User: What chemical problem does a minibinder face on this cupin from Chloroflexota?

Target sequence: MAVKQDVVTITRWTGGQHPSISAINRLMNKEGLTPYLWSHSPNTRQAVRSHGYHKVLYVAEGSVEVILPDSNQRVVLRRGDRLDVPAGVRHGLHVGSGGAKCIEAALRPIR

Starting design, 86 residues: NEEEIVEVNMSNPEEGKAFRKGMDDFLQFQKEYRKIAEENAGKSPAVRAAALDKKLQKFKKLLKKKGLLTPAMQKLLALFARQVNQ

Advisor: The site is built largely from strands, flanked by loops and a helix. It mixes aromatic and aliphatic side chains with polar and charged ones, so a binder has to cover greasy surface while replacing the hydrogen bonds that polar groups lose when water leaves. All structures and binding effects here are computed from a model's assessment of the interface, and none is measured.

User: What does the binder edit E4H do?

Advisor: Predicted binding is reduced. Binder Glu4, in the N-terminal loop, only grazes target Asn25. Histidine gains a backbone hydrogen bond there, while binder Gln30 loses its bond to target Thr34. That exchange does not clearly explain the drop.

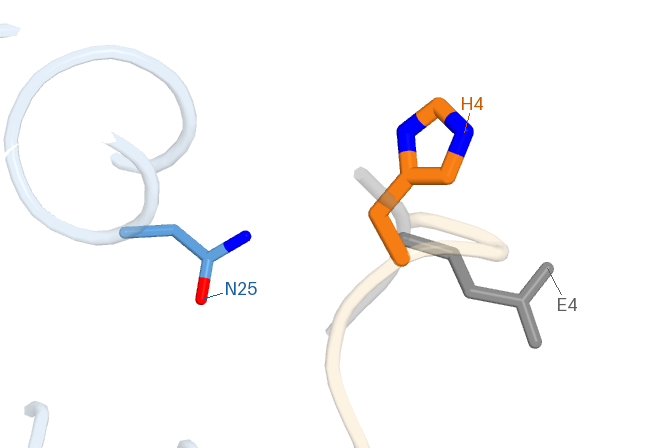
E4H beside target Asn25, with the old side chain gray, the new one orange and target residues blue. Throughout, dashed lines are the polar contacts of just the one model drawn; a bond that most other predictions lack is treated as absent in the text.

User: And R82K, in the third helix?

Advisor: Predicted binding is essentially unchanged. Neither arginine nor lysine keeps a lasting contact with the target, and the positive charge is conserved.

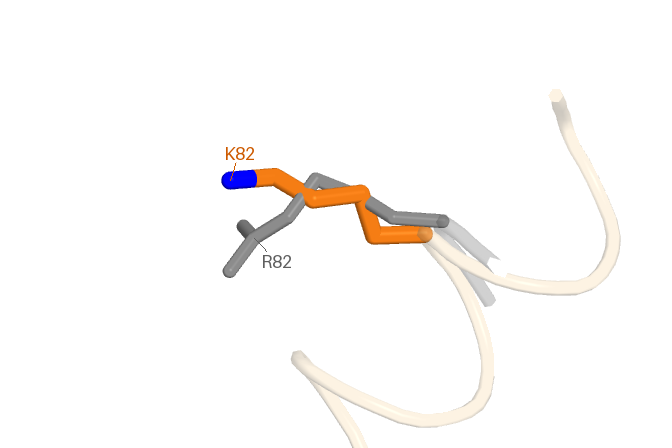
R82K, with no target residue near enough to draw.

User: How does E3L+I5V+R34H fare?

Advisor: This mutant is predicted to bind far worse. Binder Leu3 cannot keep glutamate's salt bridge to target Arg26. Binder Ile5 lies against target Asn25, Tyr36, Leu37 and Ile103, whereas the shorter valine meets target Ile21 and Leu37. In the first helix, binder His34 loses arginine's faint contact with target Gly32. Poorer packing at position 5 is a plausible cause, but the edits are not separated.

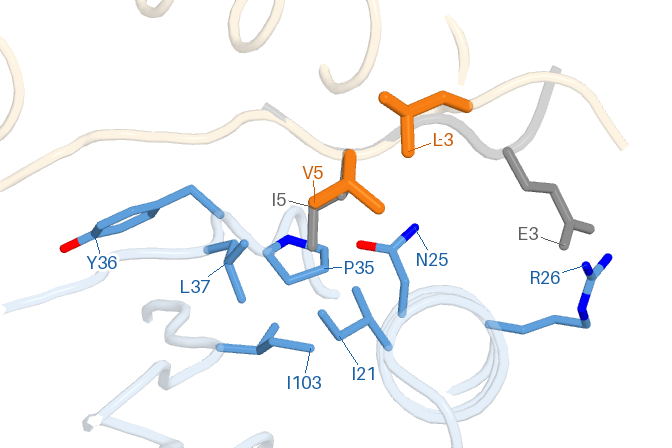
I5V and E3L near target Ile21, Asn25, Arg26, Tyr36, Leu37 and Ile103.

User: What about V8F, in the binder's strand?

Advisor: Predicted binding stays about level. Phenylalanine retains valine's backbone hydrogen bonds to target Leu37 and Ser39 and adds packing against target Tyr36 and Trp38. Binder Ser11 loses its bonds to target His40 and Ser41, so the contacts are redistributed without a net gain.

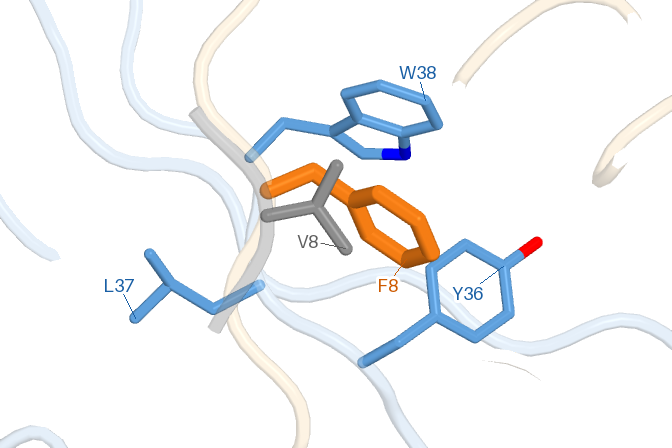
V8F with target Tyr36, Leu37 and Trp38.

User: And V8A?

Advisor: It is predicted to bind worse. Alanine touches target Trp38 and keeps the backbone bond to target Leu37, but loses the one to Ser39. Binder Ser11 also lets go, as it does with phenylalanine. A side chain of at least valine's size may help seat the strand.

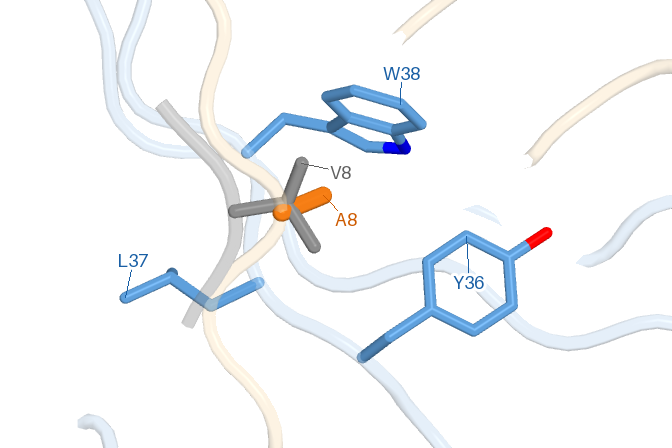
V8A with target Tyr36, Leu37 and Trp38.

User: What happens with E3D+I5A+V6I?

Advisor: Predicted binding is greatly reduced. Binder Asp3 preserves the salt bridge to target Arg26, and binder Ile6 adds packing on target Tyr36. Binder Ala5, however, reaches only target Leu37, and the backbone pairing with target Ser39 is lost. Shrinking position 5 is again a suspect, though it is not tested alone.

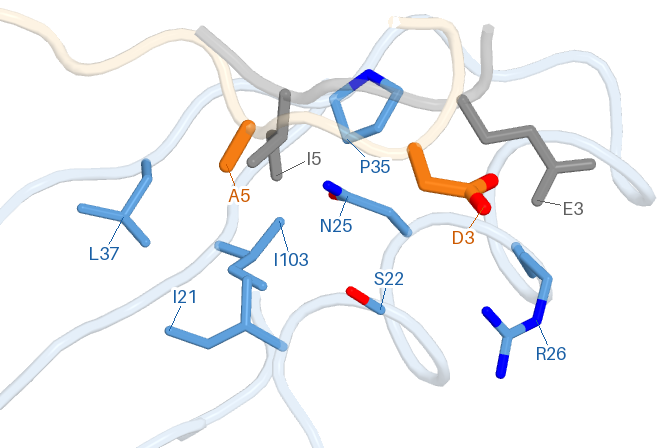
I5A and E3D near target Asn25, Arg26, Leu37 and Ile103.

User: What does I5L do?

Advisor: It leaves predicted binding about the same. Leucine keeps isoleucine's contacts with target Asn25, Tyr36, Leu37 and Ile103 and also reaches Pro35. This patch seems to accept either shape of large aliphatic side chain.

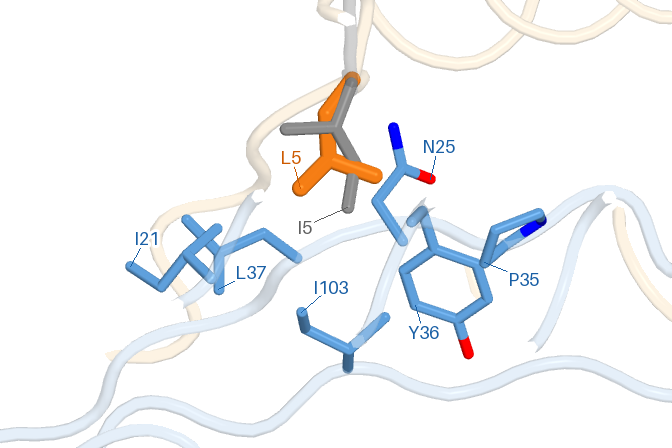
I5L among target Asn25, Pro35, Tyr36, Leu37 and Ile103.

User: How about E7I+F19V+D24A?

Advisor: The mutant is predicted to bind much worse. Beforehand, binder Glu7 rests on target Leu37, while in the first helix binder Phe19 covers target Tyr36 and binder Asp24 skims target Tyr53. The mutant cannot be placed reliably, so its contacts are unknown. Losing the aromatic ring is one possible cause.

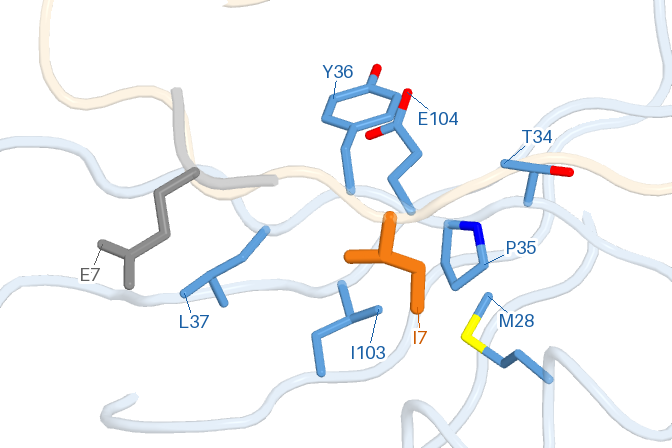
E7I, overlaid on the earlier design's pose, near target Pro35, Tyr36, Leu37 and Ile103.

User: And E3Q?

Advisor: Predicted binding holds steady. The salt bridge to target Arg26 gives way to a hydrogen bond with target Asn29 and a backbone bond to target Asn25. A negative charge therefore appears optional here, at least when a polar side chain replaces it.

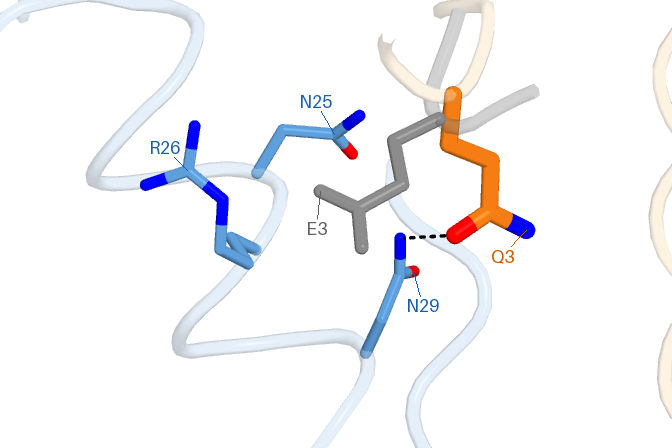
E3Q with target Asn25, Arg26 and Asn29.

User: What about L76S, in the third helix?

Advisor: Predicted binding is sharply reduced. Binder Leu76 sits against target Thr34, whereas the small, polar serine holds no stable contact. The binder shifts, and its Ser11 loses hydrogen bonds to target His40 and Ser41. Leucine's nonpolar bulk probably helps position the whole binder.

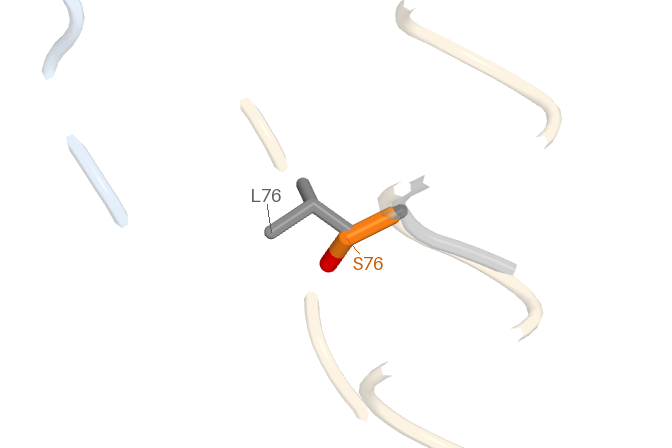
L76S, with the old binder overlaid on the new pose and no target residue near enough to draw.

User: How does E3D+N9D+S11T compare?

Advisor: Predicted binding is improved, and this mutant replaces the start as the best design so far. Binder Asp3 keeps the salt bridge to target Arg26. Binder Asp9 loses asparagine's slight touch on target Ser39, and binder Thr11 loses serine's bonds to target His40 and Ser41. Elsewhere, binder Ile5, Val8 and Met23 gain packing on target Pro35, Tyr36 and Ala106 respectively, while backbone pairing with target Ser39 lapses. The packing may outweigh the lost bonds, but no single edit can take credit. All three carry forward.

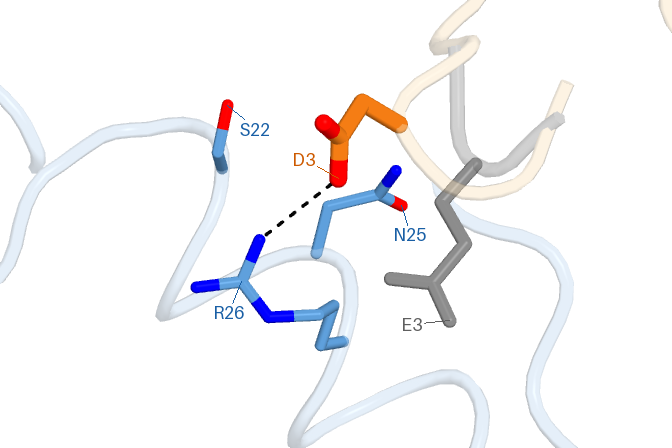
E3D with target Ser22, Asn25 and Arg26.

User: On that background, what does M23A+L27M+L76T do?

Advisor: It is predicted to bind far worse. In the first helix, binder Ala23 gives up methionine's packing on target Tyr36, Tyr53 and Ala106, while binder Met27 keeps leucine's contacts with target Tyr53 and Ala106 but not Leu107. Binder Thr76 loses hold of target Thr34 and Tyr36. Backbone pairing with target Ser39 returns, but apparently cannot make up for the missing nonpolar cover.

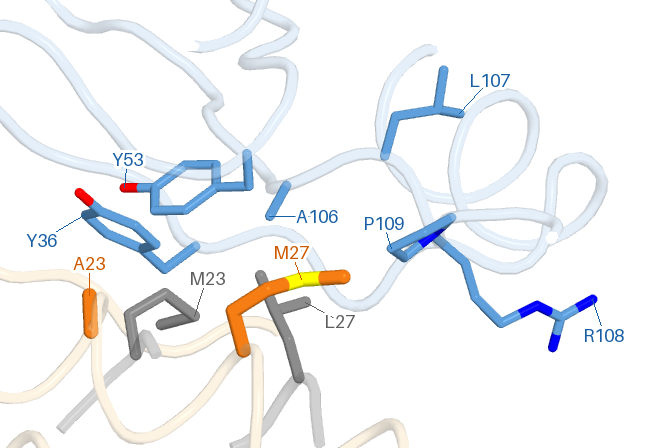
L27M and M23A near target Tyr36, Tyr53, Ala106 and Leu107.

User: And Q83T?

Advisor: Predicted binding is little changed. Binder Gln83, in the third helix, hydrogen-bonds to target Thr34, and the shorter threonine does not. Binder Phe26 and Gln30 pick up contacts with that same residue, which may compensate.

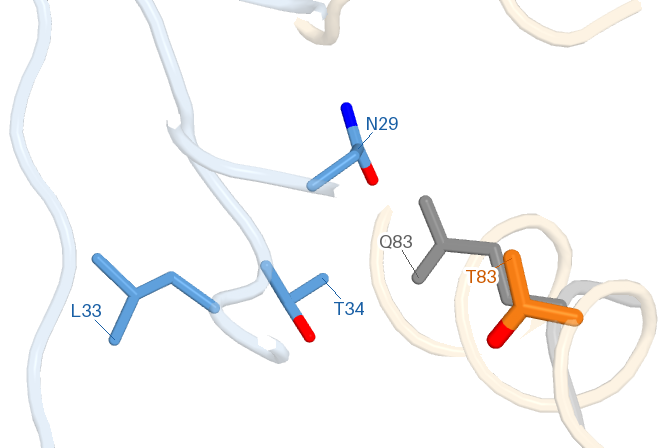
Q83T with target Asn29, Leu33 and Thr34.

User: What comes of V8L+L27Y+R34N?

Advisor: The mutant is predicted to bind about as well as the best design so far. Binder Leu8 adds packing on target Trp38 and a backbone bond to target Ser39. Binder Tyr27 stays on target Tyr53 but trades target Ala106 and Leu107 for Pro109. Binder Asn34 loses arginine's bond to the backbone of target Gly32. Gains and losses may cancel.

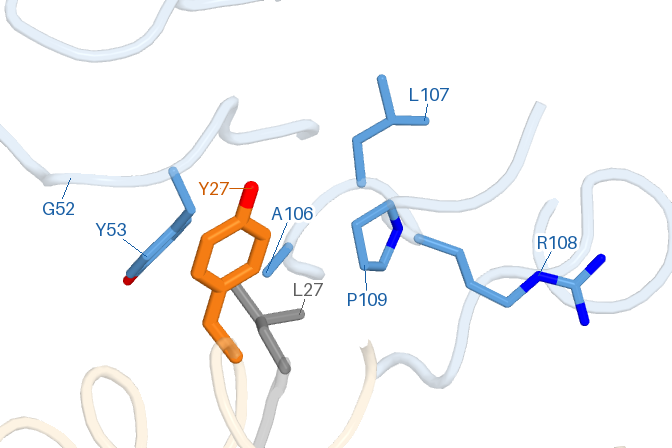
L27Y near target Tyr53, Ala106, Leu107 and Pro109.

User: What about V6A?

Advisor: This edit improves predicted binding and is carried forward. Either residue at this loop position bonds to target Leu37 through the backbone, which needs no large side chain. With alanine, binder Val8 and Met10 regain backbone bonds to target Ser39 and binder Thr11 meets target His40, although binder Val8 and Met23 lose some packing. The smaller residue may let this segment settle along the target strand.

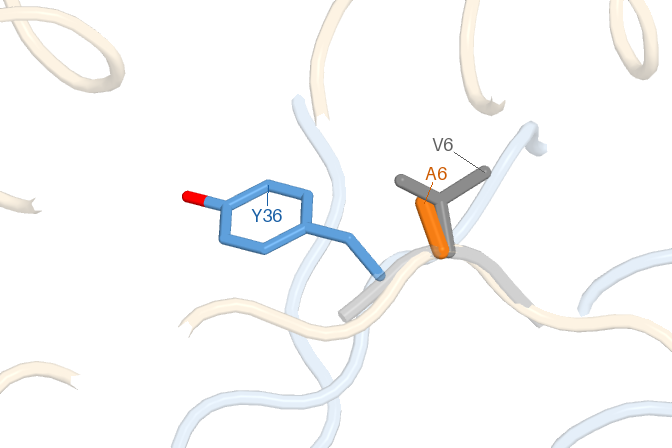
V6A beside target Tyr36.

User: And E7A+M10E+K31E?

Advisor: There is no clear change in predicted binding. Binder Ala7 only brushes target Leu37, where glutamate packs. Binder Glu10 stays against target His40 but loses methionine's contact with target Trp38 and its backbone bond to target Ser39. In the first helix, binder Glu31 adds a salt bridge to target Arg108 that lysine cannot make, perhaps offsetting those losses.

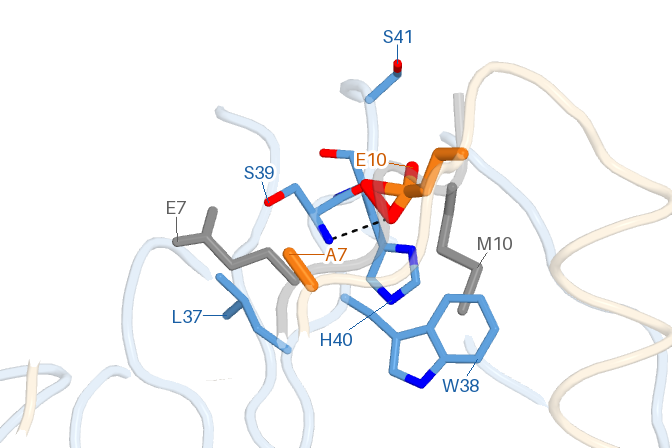
M10E and E7A along target Leu37, Trp38, Ser39 and His40.

User: How does E7W fare?

Advisor: Predicted binding is effectively unchanged. Tryptophan lies on target Leu37 as glutamate does and adds a hydrogen bond to target Ser39. This strand position seems to tolerate quite different chemistry without rewarding extra bulk.

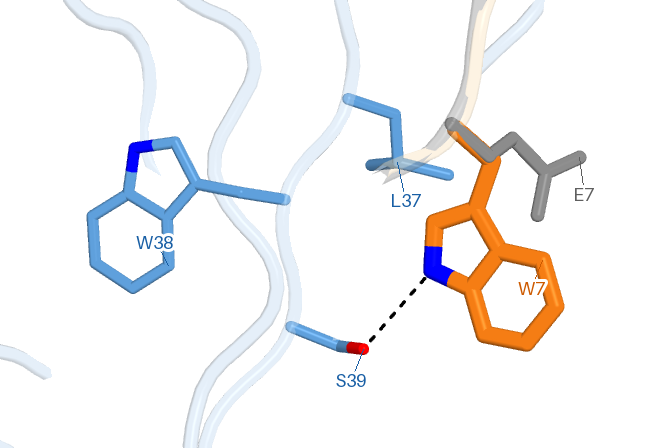
E7W with target Leu37, Trp38 and Ser39.

User: What does L27A do?

Advisor: The mutant is predicted to bind better and becomes the best design so far. Alanine keeps leucine's contact with target Tyr53 and loses that with target Ala106. Binder Arg34 gains a bond to the backbone of target Gly32, and binder Gln83 switches from the side chain of target Asn29 to its backbone. Less bulk might let the helices sit more comfortably, but the contacts do not fully explain the gain.

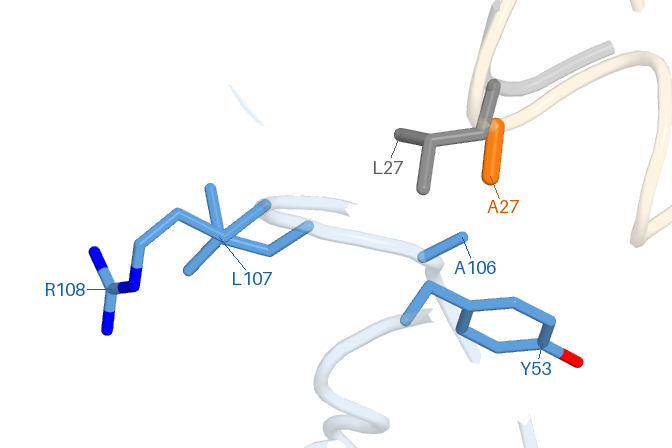
L27A near target Tyr53, Ala106, Leu107 and Arg108.

User: And E2K+V8L+T11Y?

Advisor: Predicted binding is severely reduced. Beforehand, binder Glu2 makes a backbone bond to target Asn25, binder Val8 pairs with target Leu37 and Ser39, and binder Thr11 rests on target His40 and Ser41. No dependable placement emerges for the mutant. Since V8L is tolerated in another combination, the charge reversal or the bulky tyrosine may be responsible, but neither is isolated.

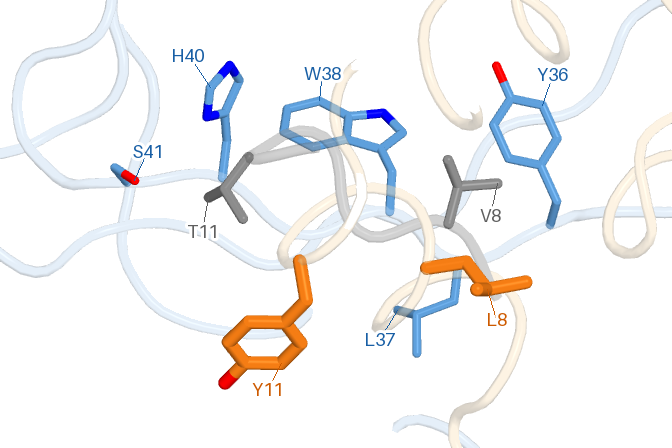
V8L and T11Y, overlaid on the earlier design's pose, near target Tyr36, Trp38, His40 and Ser41.

User: Which design ranks highest overall?

Advisor: The one carrying E3D+V6A+N9D+S11T+L27A. It is predicted to bind far better than the start, and its interface is modelled with confidence.

Final design: NEDEIAEVDMTNPEEGKAFRKGMDDFAQFQKEYRKIAEENAGKSPAVRAAALDKKLQKFKKLLKKKGLLTPAMQKLLALFARQVNQ

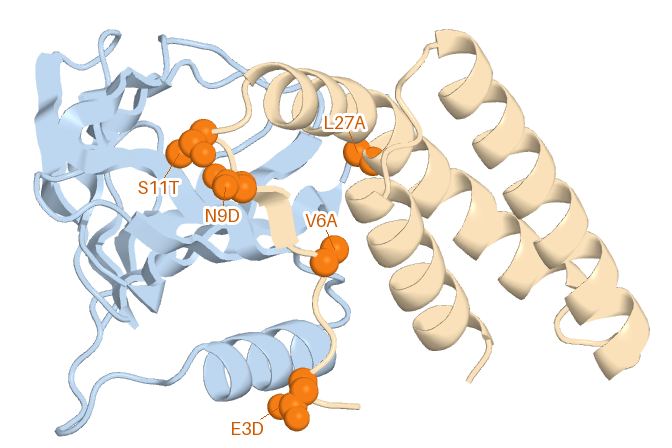
The final complex, with the target pale blue, the binder pale orange and side chains that differ from the start as orange spheres.

User: So what does this target want from a binder?

Advisor: The predictions favor an extended segment whose backbone, at binder positions 6, 8 and 10, pairs with target Leu37 and Ser39. Alongside it they favor isoleucine or leucine at position 5, alanine at 6 and at least valine's bulk at 8, with binder Met10 covering target Trp38 and His40.

From the helices, the favored design places binder Phe19, Met23 and Leu76 against target Tyr36, with binder Leu76 and Phe80 on target Thr34. Alanine is preferred to leucine at position 27, opposite target Tyr53. Binder positions 3, 7, 82 and 83 each accept a substitution with little predicted effect.

The predictions argue against serine at 76, alanine at 8 and histidine at 4. With less certainty, because those edits come in combinations, they also discourage shrinking binder Ile5, Phe19 or Met23, or combining lysine at 2 with tyrosine at 11.